The target is a bacterial ATP-binding protein: MTALIILISGLPCTGKTMLAQKVAQKFRLPLISRDDIKESLFDSLGWRDREWSKQLGIASYRLLYYFIESQVSAGNSSIAESNFMPKFDNLKFLELKRKYKLYLLHIHCRADREVLFQRFKMRSESGDKTSRSCGSPQL

We start from this 67-residue minibinder: MKKKKPKSPKELAIEIAEELHEEWKKHPDDKDYEYTIRFEPADGNPFPYPYVPDEKSLKKFAELIEK

Predicted complex (target, then binder):
């Protein structure tokens, strides 16, 4: 039972969310987004300050890997959309590899800095629901 | 009527990379996007092969996965 984990990562506004959704629909794969988890946590527990936001960020990463392991243990391939943090995420994938036979396909989305800045401004002004998870907010 | 075998992880990875390339070609106003793709075998060390999706890179990607 060998599963493929597809990790789609990138800076905010690189199009990684749209790409992840297209791949999930085309290949009929489960998709979980760390930003969506964090937004769900904010919706349930409220926003407070930056330290609270960091703690919900940590919780969202734990839930992301809970979802991934749930799929891998069932022999299912799945898509995780996340801002890849090498020190943390590499350790998590190593833990999963000790328990399961799995492959990782890591797709990192990148765009030119000027294009990213213009896209960030446009998303913030349009009120796009995904703009809340772009790295624009303060802080 | 039809029975579909699940794709192997390698087959799925190749098909996703091909879809990524086709999507990139369909959006010339998005030419500023850059994708890098890395495939890690289940039992092996990570492959350090950065590449940009194009037909030559997809061929190289498939060859490296088969190893």
């Amino acid at each position: 039972m060998t599963a493929l984990i597809i990790l789609i990562s990138g800076l905010p506004c690189t199009g990684k969310t749209m790409l992840a959704q297209k791949v999930a629909q085309k290949f009929r794969l489960p998709l979980i987004s760390r930003d969506d988890i964090k937004e769900s946590l904010f919706d349930s527990l409220g926003w407070r300050d930056r330290e609270w936001s960091k703690q919900l960020g940590i919780a969202s990463y734990r839930l992301l890997y809970y979802f991934i392991e749930s799929q891998v243990s069932a022999g299912n391939s799945s898509i995780a959309e996340s801002n890849f943090m090498p020190k943390f995420d590499n350790l998590k994938f190593l833990e999963l590899k000790r328990k399961y036979k799995l492959y990782l396909l890591h797709i990192h989305c990148r765009a030119d800095r000027e294009v990213l800045f213009q896209r960030f401004k446009m998303r913030s002004e349009s009120g796009d629901k995904t703009s809340r998870s772009c790295g624009s907010p303060q802080l | 009527m039809k029975k579909k075998k699940p794709k192997s992880p390698k087959e799925l990875a190749i098909e996703i990379a091909e879809e990524l390339h086709e999507e990139w070609k369909k959006h010339p106003d998005d030419k500023d996007y850059e994708y890098t793709i890395r495939f890690e075998p289940a039992d092996g060390n990570p492959f350090p092969y950065p590449y940009v999706p194009d037909e030559k890179s997809l061929k190289k990607f498939a060859e490296l996965i088969e190893k």

The site has two parts. The binder's first strand pairs with a target strand through backbone hydrogen bonds to Leu104, His106, His108 and Arg110. Alongside it, the binder's first helix covers a hydrophobic target surface that includes Leu4, Leu19, Val23, Phe27, Tyr103 and Leu105, with Lys22 and Lys26 at its rim. Nothing here is measured: structures and binding outcomes alike are a model's predictions.

In each round, we compare a variant with the parent sequence, the best design so far.

## Round 1

E19I+F39R is a poorer predicted binder. Binder Glu19 normally rests against the target's Lys26 and Phe27, and binder Phe39 against its Tyr103 and Leu105. The variant cannot be placed reliably, so we can only suspect that arginine's charge is unwelcome on that hydrophobic patch. We keep the parent.

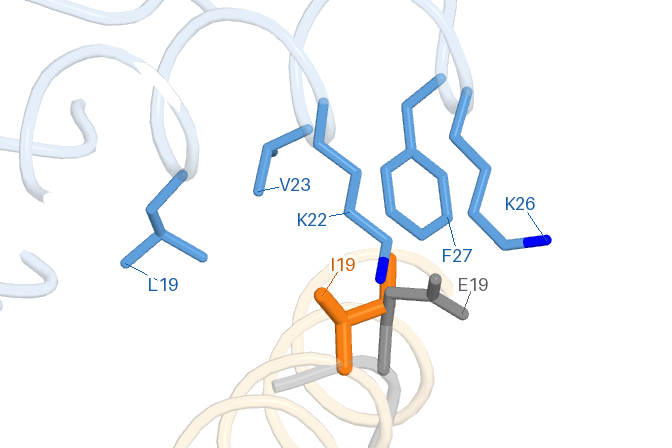
E19I near target Lys22, Lys26 and Phe27, with the old side chain gray, the new one orange and target residues blue. Each close-up shows one of several predicted models, with close polar atoms joined by dashes; the text counts only contacts that most of the models share.

## Round 2

With E34S+A42L, the modelled interaction gets stronger. Binder Ser34 keeps the backbone hydrogen bond to target Arg110 but gives up glutamate's salt bridge. Binder Leu42 finds no steady partner, whereas alanine touches target Lys101 and Tyr103. Elsewhere, binder Ala13 now reaches target Leu4, but the contacts don't really explain the gain. Both substitutions carry forward.

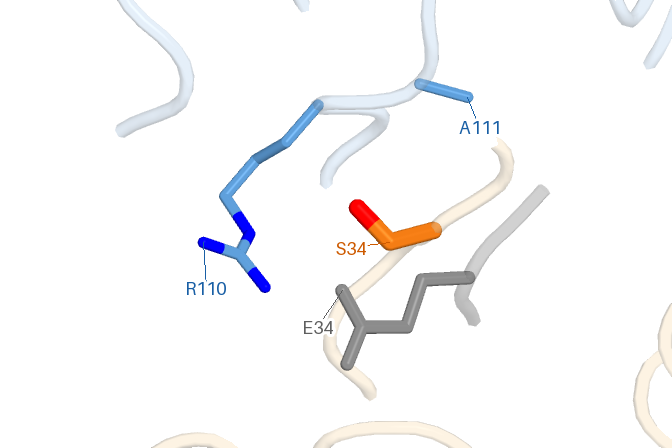
E34S beside target Arg110 and Ala111.

## Round 3

Predicted affinity is lower for E15P+D32N. Binder Pro15 still meets target Phe27, while binder Asn32 touches target Asp112 and Val115 without aspartate's backbone bond to Asp112. The binder's Lys10, Leu12 and Ala13 all shed contacts, suggesting that proline, which has no backbone NH, disturbs the helix. The parent stays.

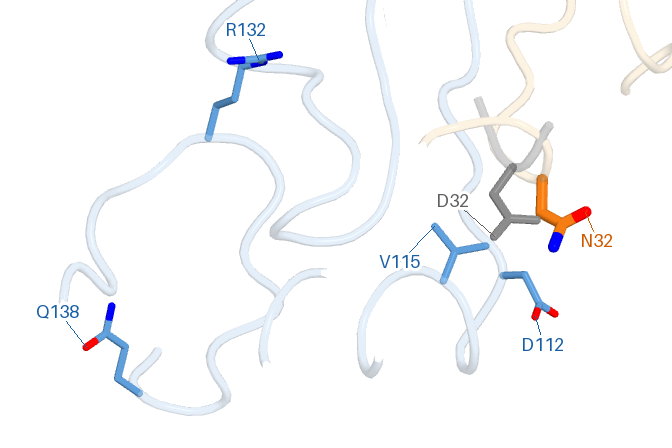
D32N with target Asp112 and Val115.

## Round 4

L12E+F47L is expected to be a much weaker binder. In the parent, Leu12 nestles among target Leu4, Phe27 and Leu29, and Phe47, on the binder's second strand, meets target His106. No dependable binding arrangement emerges for the variant. Burying a carboxylate is a likely cost, although losing the ring could matter too.

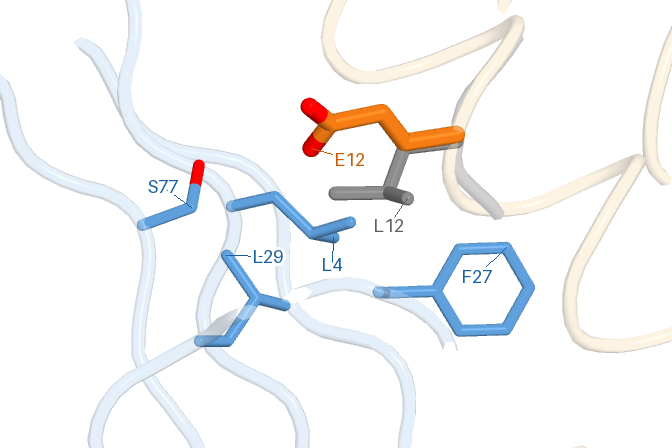
L12E among target Leu4, Phe27 and Leu29.

## Round 5

E19M+E40T gives higher predicted affinity. At binder position 19, a salt bridge to target Lys26 and contact with Phe27 give way to methionine lying across target Lys22, Val23 and Lys26. Its flexible, nonpolar chain plausibly suits the valine and the lysines' hydrocarbon stems.

Binder Thr40 loses glutamate's salt bridge to target Lys97, but keeps the backbone pairing with Leu104 and now also leans against that residue. The neighboring binder loop gains backbone hydrogen bonds to target Lys97. We can't divide the credit, and both substitutions join the parent sequence.

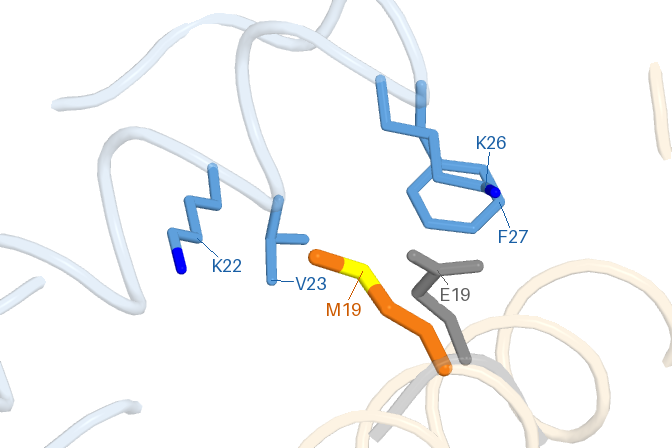
E19M with target Lys22, Val23, Lys26 and Phe27.

## Round 6

After P9L+F39Y, the modelled interaction gets much weaker. Leucine at the start of the binder's first helix retains proline's contacts with target Thr2 and Ala3, but loses Leu4 and Tyr103. Binder Tyr39 leaves target Tyr103 and Leu105 and only grazes Leu104. Perhaps even an added hydroxyl is hard to accommodate there.

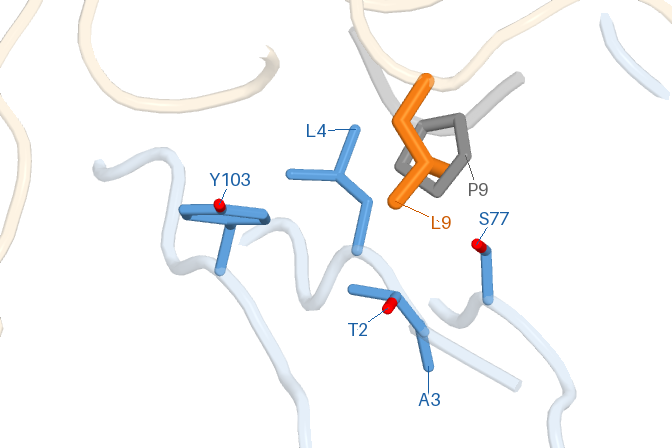
P9L near target Thr2, Ala3, Leu4 and Tyr103.

## Round 7

Y33V+F39L makes a far poorer predicted binder. Binder loop position 33 goes from no steady contact to brushing target Thr14, Arg110, Ala111 and Arg119. Binder Leu39 still reaches target Tyr103 and Leu105, although binder Pro9 loses target Leu4. Leucine may touch the same partners as phenylalanine while filling the space less well.

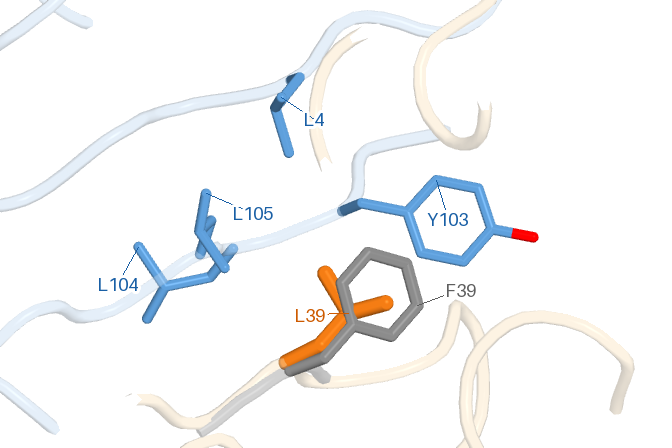
F39L beside target Tyr103 and Leu105.

## Round 8

For R38Q+T40L, predicted affinity is much lower. Both binder strand positions keep their backbone bonds, to target His106 and Leu104 respectively, but glutamine lacks arginine's additional hydrogen bond to His106. Leucine touches target Leu104 as threonine does, yet lacks the beta branching that favors strands. Either change could contribute.

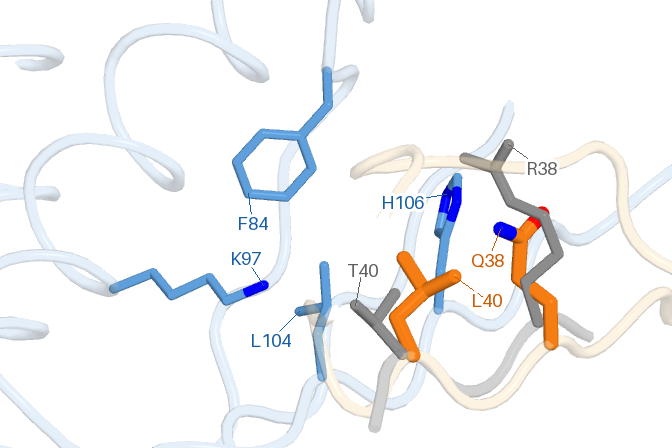
R38Q+T40L with target Lys97, Leu104 and His106.

## Round 9

We expect F39L+F61W to be a much weaker binder. Trp61, on the binder's second helix, makes fuller contact with target Leu105 than phenylalanine does, and binder Leu39 keeps that position's partners. However, binder Pro9 and Leu42 lose target Leu4 and Leu102, respectively. Two large setbacks now share F39L, which casts suspicion on it without isolating it.

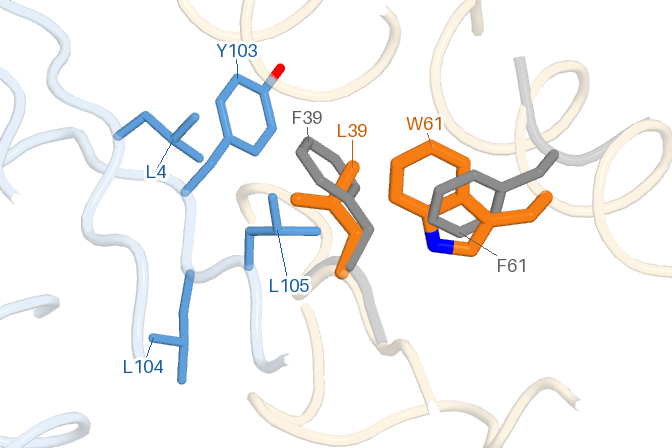
F39L+F61W near target Leu4, Tyr103 and Leu105.

## Round 10

E23L+I37M is a better predicted binder. Binder helix position 23 trades its salt bridge with target Lys22 for a glancing touch on target Leu19. On the binder strand, Met37 sits against target Leu105 and Ile107, as isoleucine does, and binder Tyr51 newly reaches target Arg110. Methionine might fit this surface more comfortably, but the contacts leave the cause open. We adopt both substitutions.

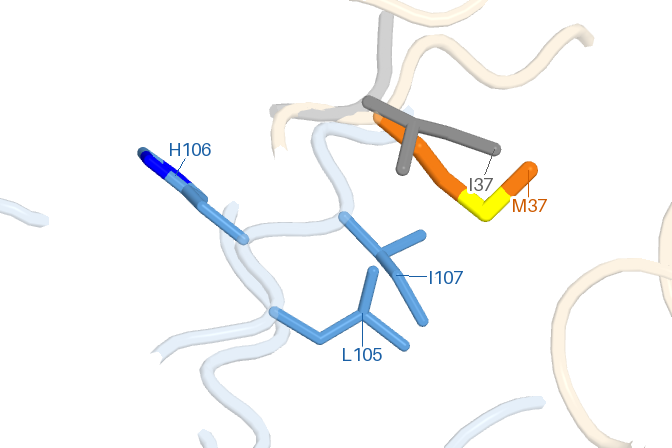
I37M alongside target Leu105, His106 and Ile107.

## Round 11

The modelled interaction gets far weaker with P9D+D32G. Binder Asp9 keeps proline's partners and adds hydrogen bonds to target Thr2, Ala3 and Ser77. Binder position 32 moves from faint contacts to a backbone bond with target Asp112. So the contacts don't explain the loss. Stripping water from aspartate and loosening the backbone may cost more than the new bonds repay.

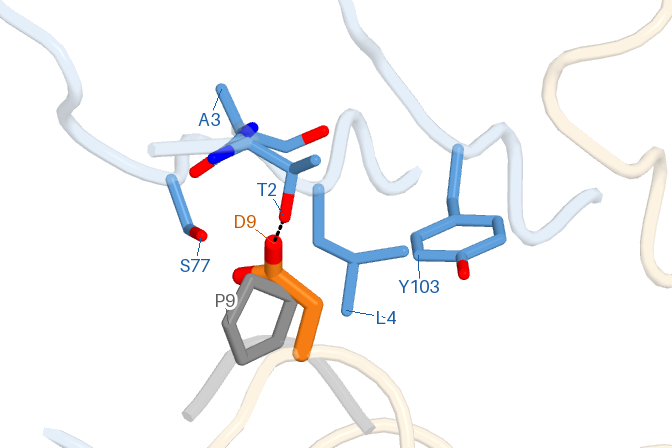
P9D with target Thr2, Ala3, Ser77 and Tyr103.

## Round 12

R38K+P41A has much lower predicted affinity. Binder Lys38 preserves the backbone pairing with target His106. Binder Ala41 touches target Tyr103 but loses proline's backbone bond to Lys97, and the binder's Ala13, Thr40 and Tyr51 also lose contacts. One possibility is that proline's rigidity helps position the end of the strand.

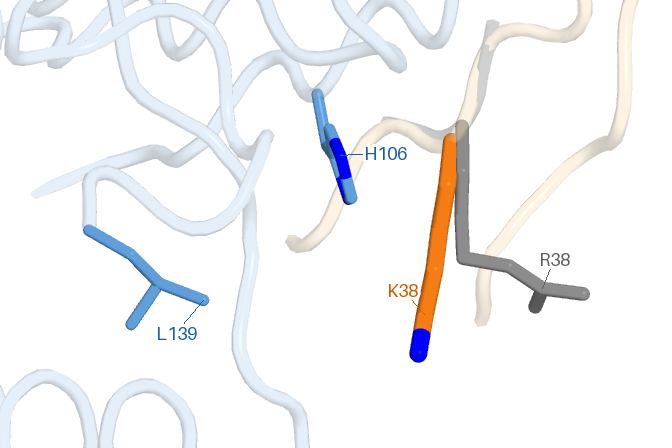
R38K with target His106 and Leu139.

## Round 13

With A13G+L42F, we get a far poorer predicted binder. The parent's Ala13 touches target Leu4, and its Leu42 now lies against target Lys101, Leu102 and Tyr103. The variant's placement is too uncertain to interpret. Glycine may destabilize the helix, or phenylalanine may crowd the loop.

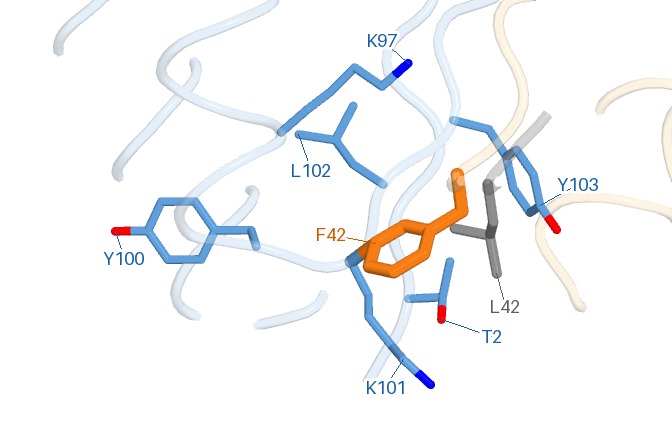
L42F near target Lys101, Leu102 and Tyr103.

## Round 14

E15I+L20K is expected to bind much more weakly. Beforehand, binder Glu15 meets target Phe27, and binder Leu20 covers target Leu19 and Ile107. Afterward, we have no trustworthy complex to inspect. A lysine charge facing those hydrophobic side chains is the likelier problem.

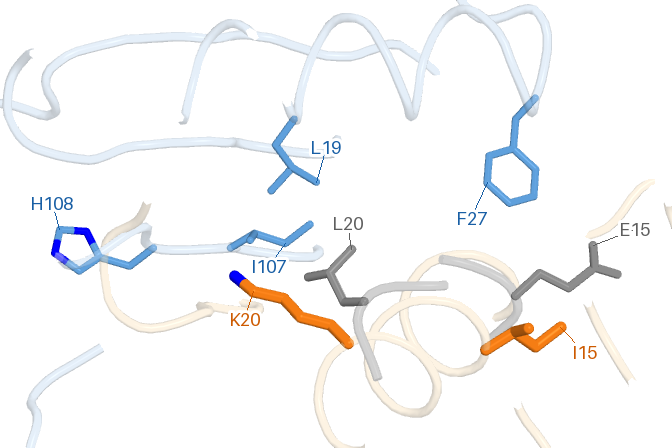
E15I+L20K, laid onto the parent's pose, with target Leu19, Phe27 and Ile107.

## Round 15

P9W+R38Q makes the modelled interaction much weaker. Binder Trp9 keeps target Thr2 and Tyr103 but loses Ala3 and Leu4, and nearby binder Lys10 and Ala13 lose contacts too. Binder Gln38 retains the backbone bond to target His106, arginine's only steady contact in this parent. Three quite different replacements for Pro9 have now accompanied large losses, suggesting that its compact ring matters.

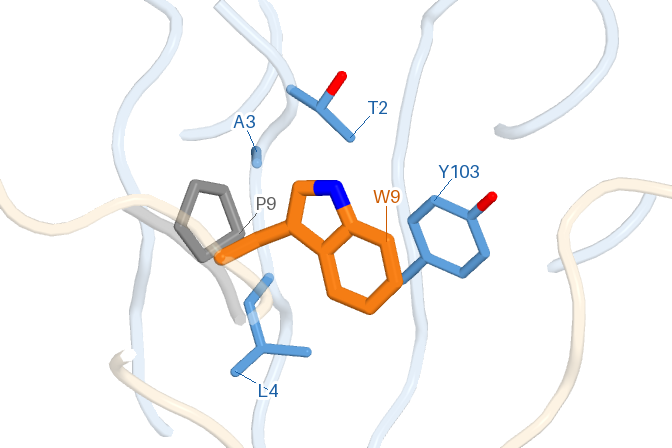
P9W beside target Thr2, Ala3, Leu4 and Tyr103.

## Round 16

Predicted affinity is lower with E15I+M19W. Binder Ile15 touches target Phe27 as glutamate does. Binder Trp19 keeps methionine's partners and also reaches Phe27, while binder Leu12 loses its hold on that ring. The bulkier tryptophan may be displacing a useful contact. The parent stands.

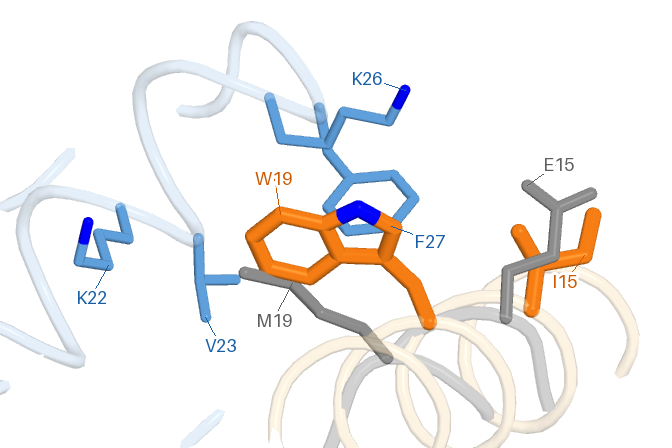
E15I+M19W with target Lys22, Val23, Lys26 and Phe27.

## What the predictions favor

The best design carries E19M+E23L+E34S+I37M+E40T+A42L. It is a far better predicted binder than our starting point, and its interface is modelled with confidence.

Here is its sequence: MKKKKPKSPKELAIEIAEMLHELWKKHPDDKDYSYTMRFTPLDGNPFPYPYVPDEKSLKKFAELIEK

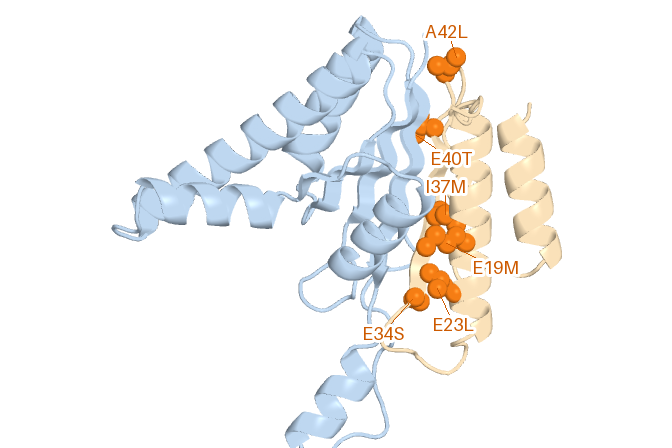
The whole final complex, with the target pale blue, the binder pale orange and side chains that differ from the start as orange spheres.

Because the substitutions come in pairs, our lessons about single positions are inferences. The predictions favor a binder strand whose positions 34, 36, 38 and 40 pair with the target's backbone from Arg110 to Leu104. Serine at 34 and threonine at 40 suit that strand, and arginine is best kept at 38. Between them, Tyr35, Met37 and Phe39 supply hydrophobic contact. Every variant that replaces Phe39, whether with arginine, tyrosine or leucine, fares worse.

On the binder's first helix, the predictions favor compact proline at 9 and nonpolar side chains facing the target: Leu12, Ala13, Ile16, a flexible Met19 and Leu20, with Leu23 at the edge. Pro41 and Leu42 complete the interface just beyond the strand. Ile16, Tyr35 and Thr36 are never varied, so their case rests on contacts alone.

The modelled results argue against charges at binder positions 9, 12, 20 and 39, proline or glycine inside the helix, and larger aromatics at 9, 19 and 42. Every improving round gives up a salt bridge, so what this target appears to want is a well-paired strand beside a snugly fitted hydrophobic face.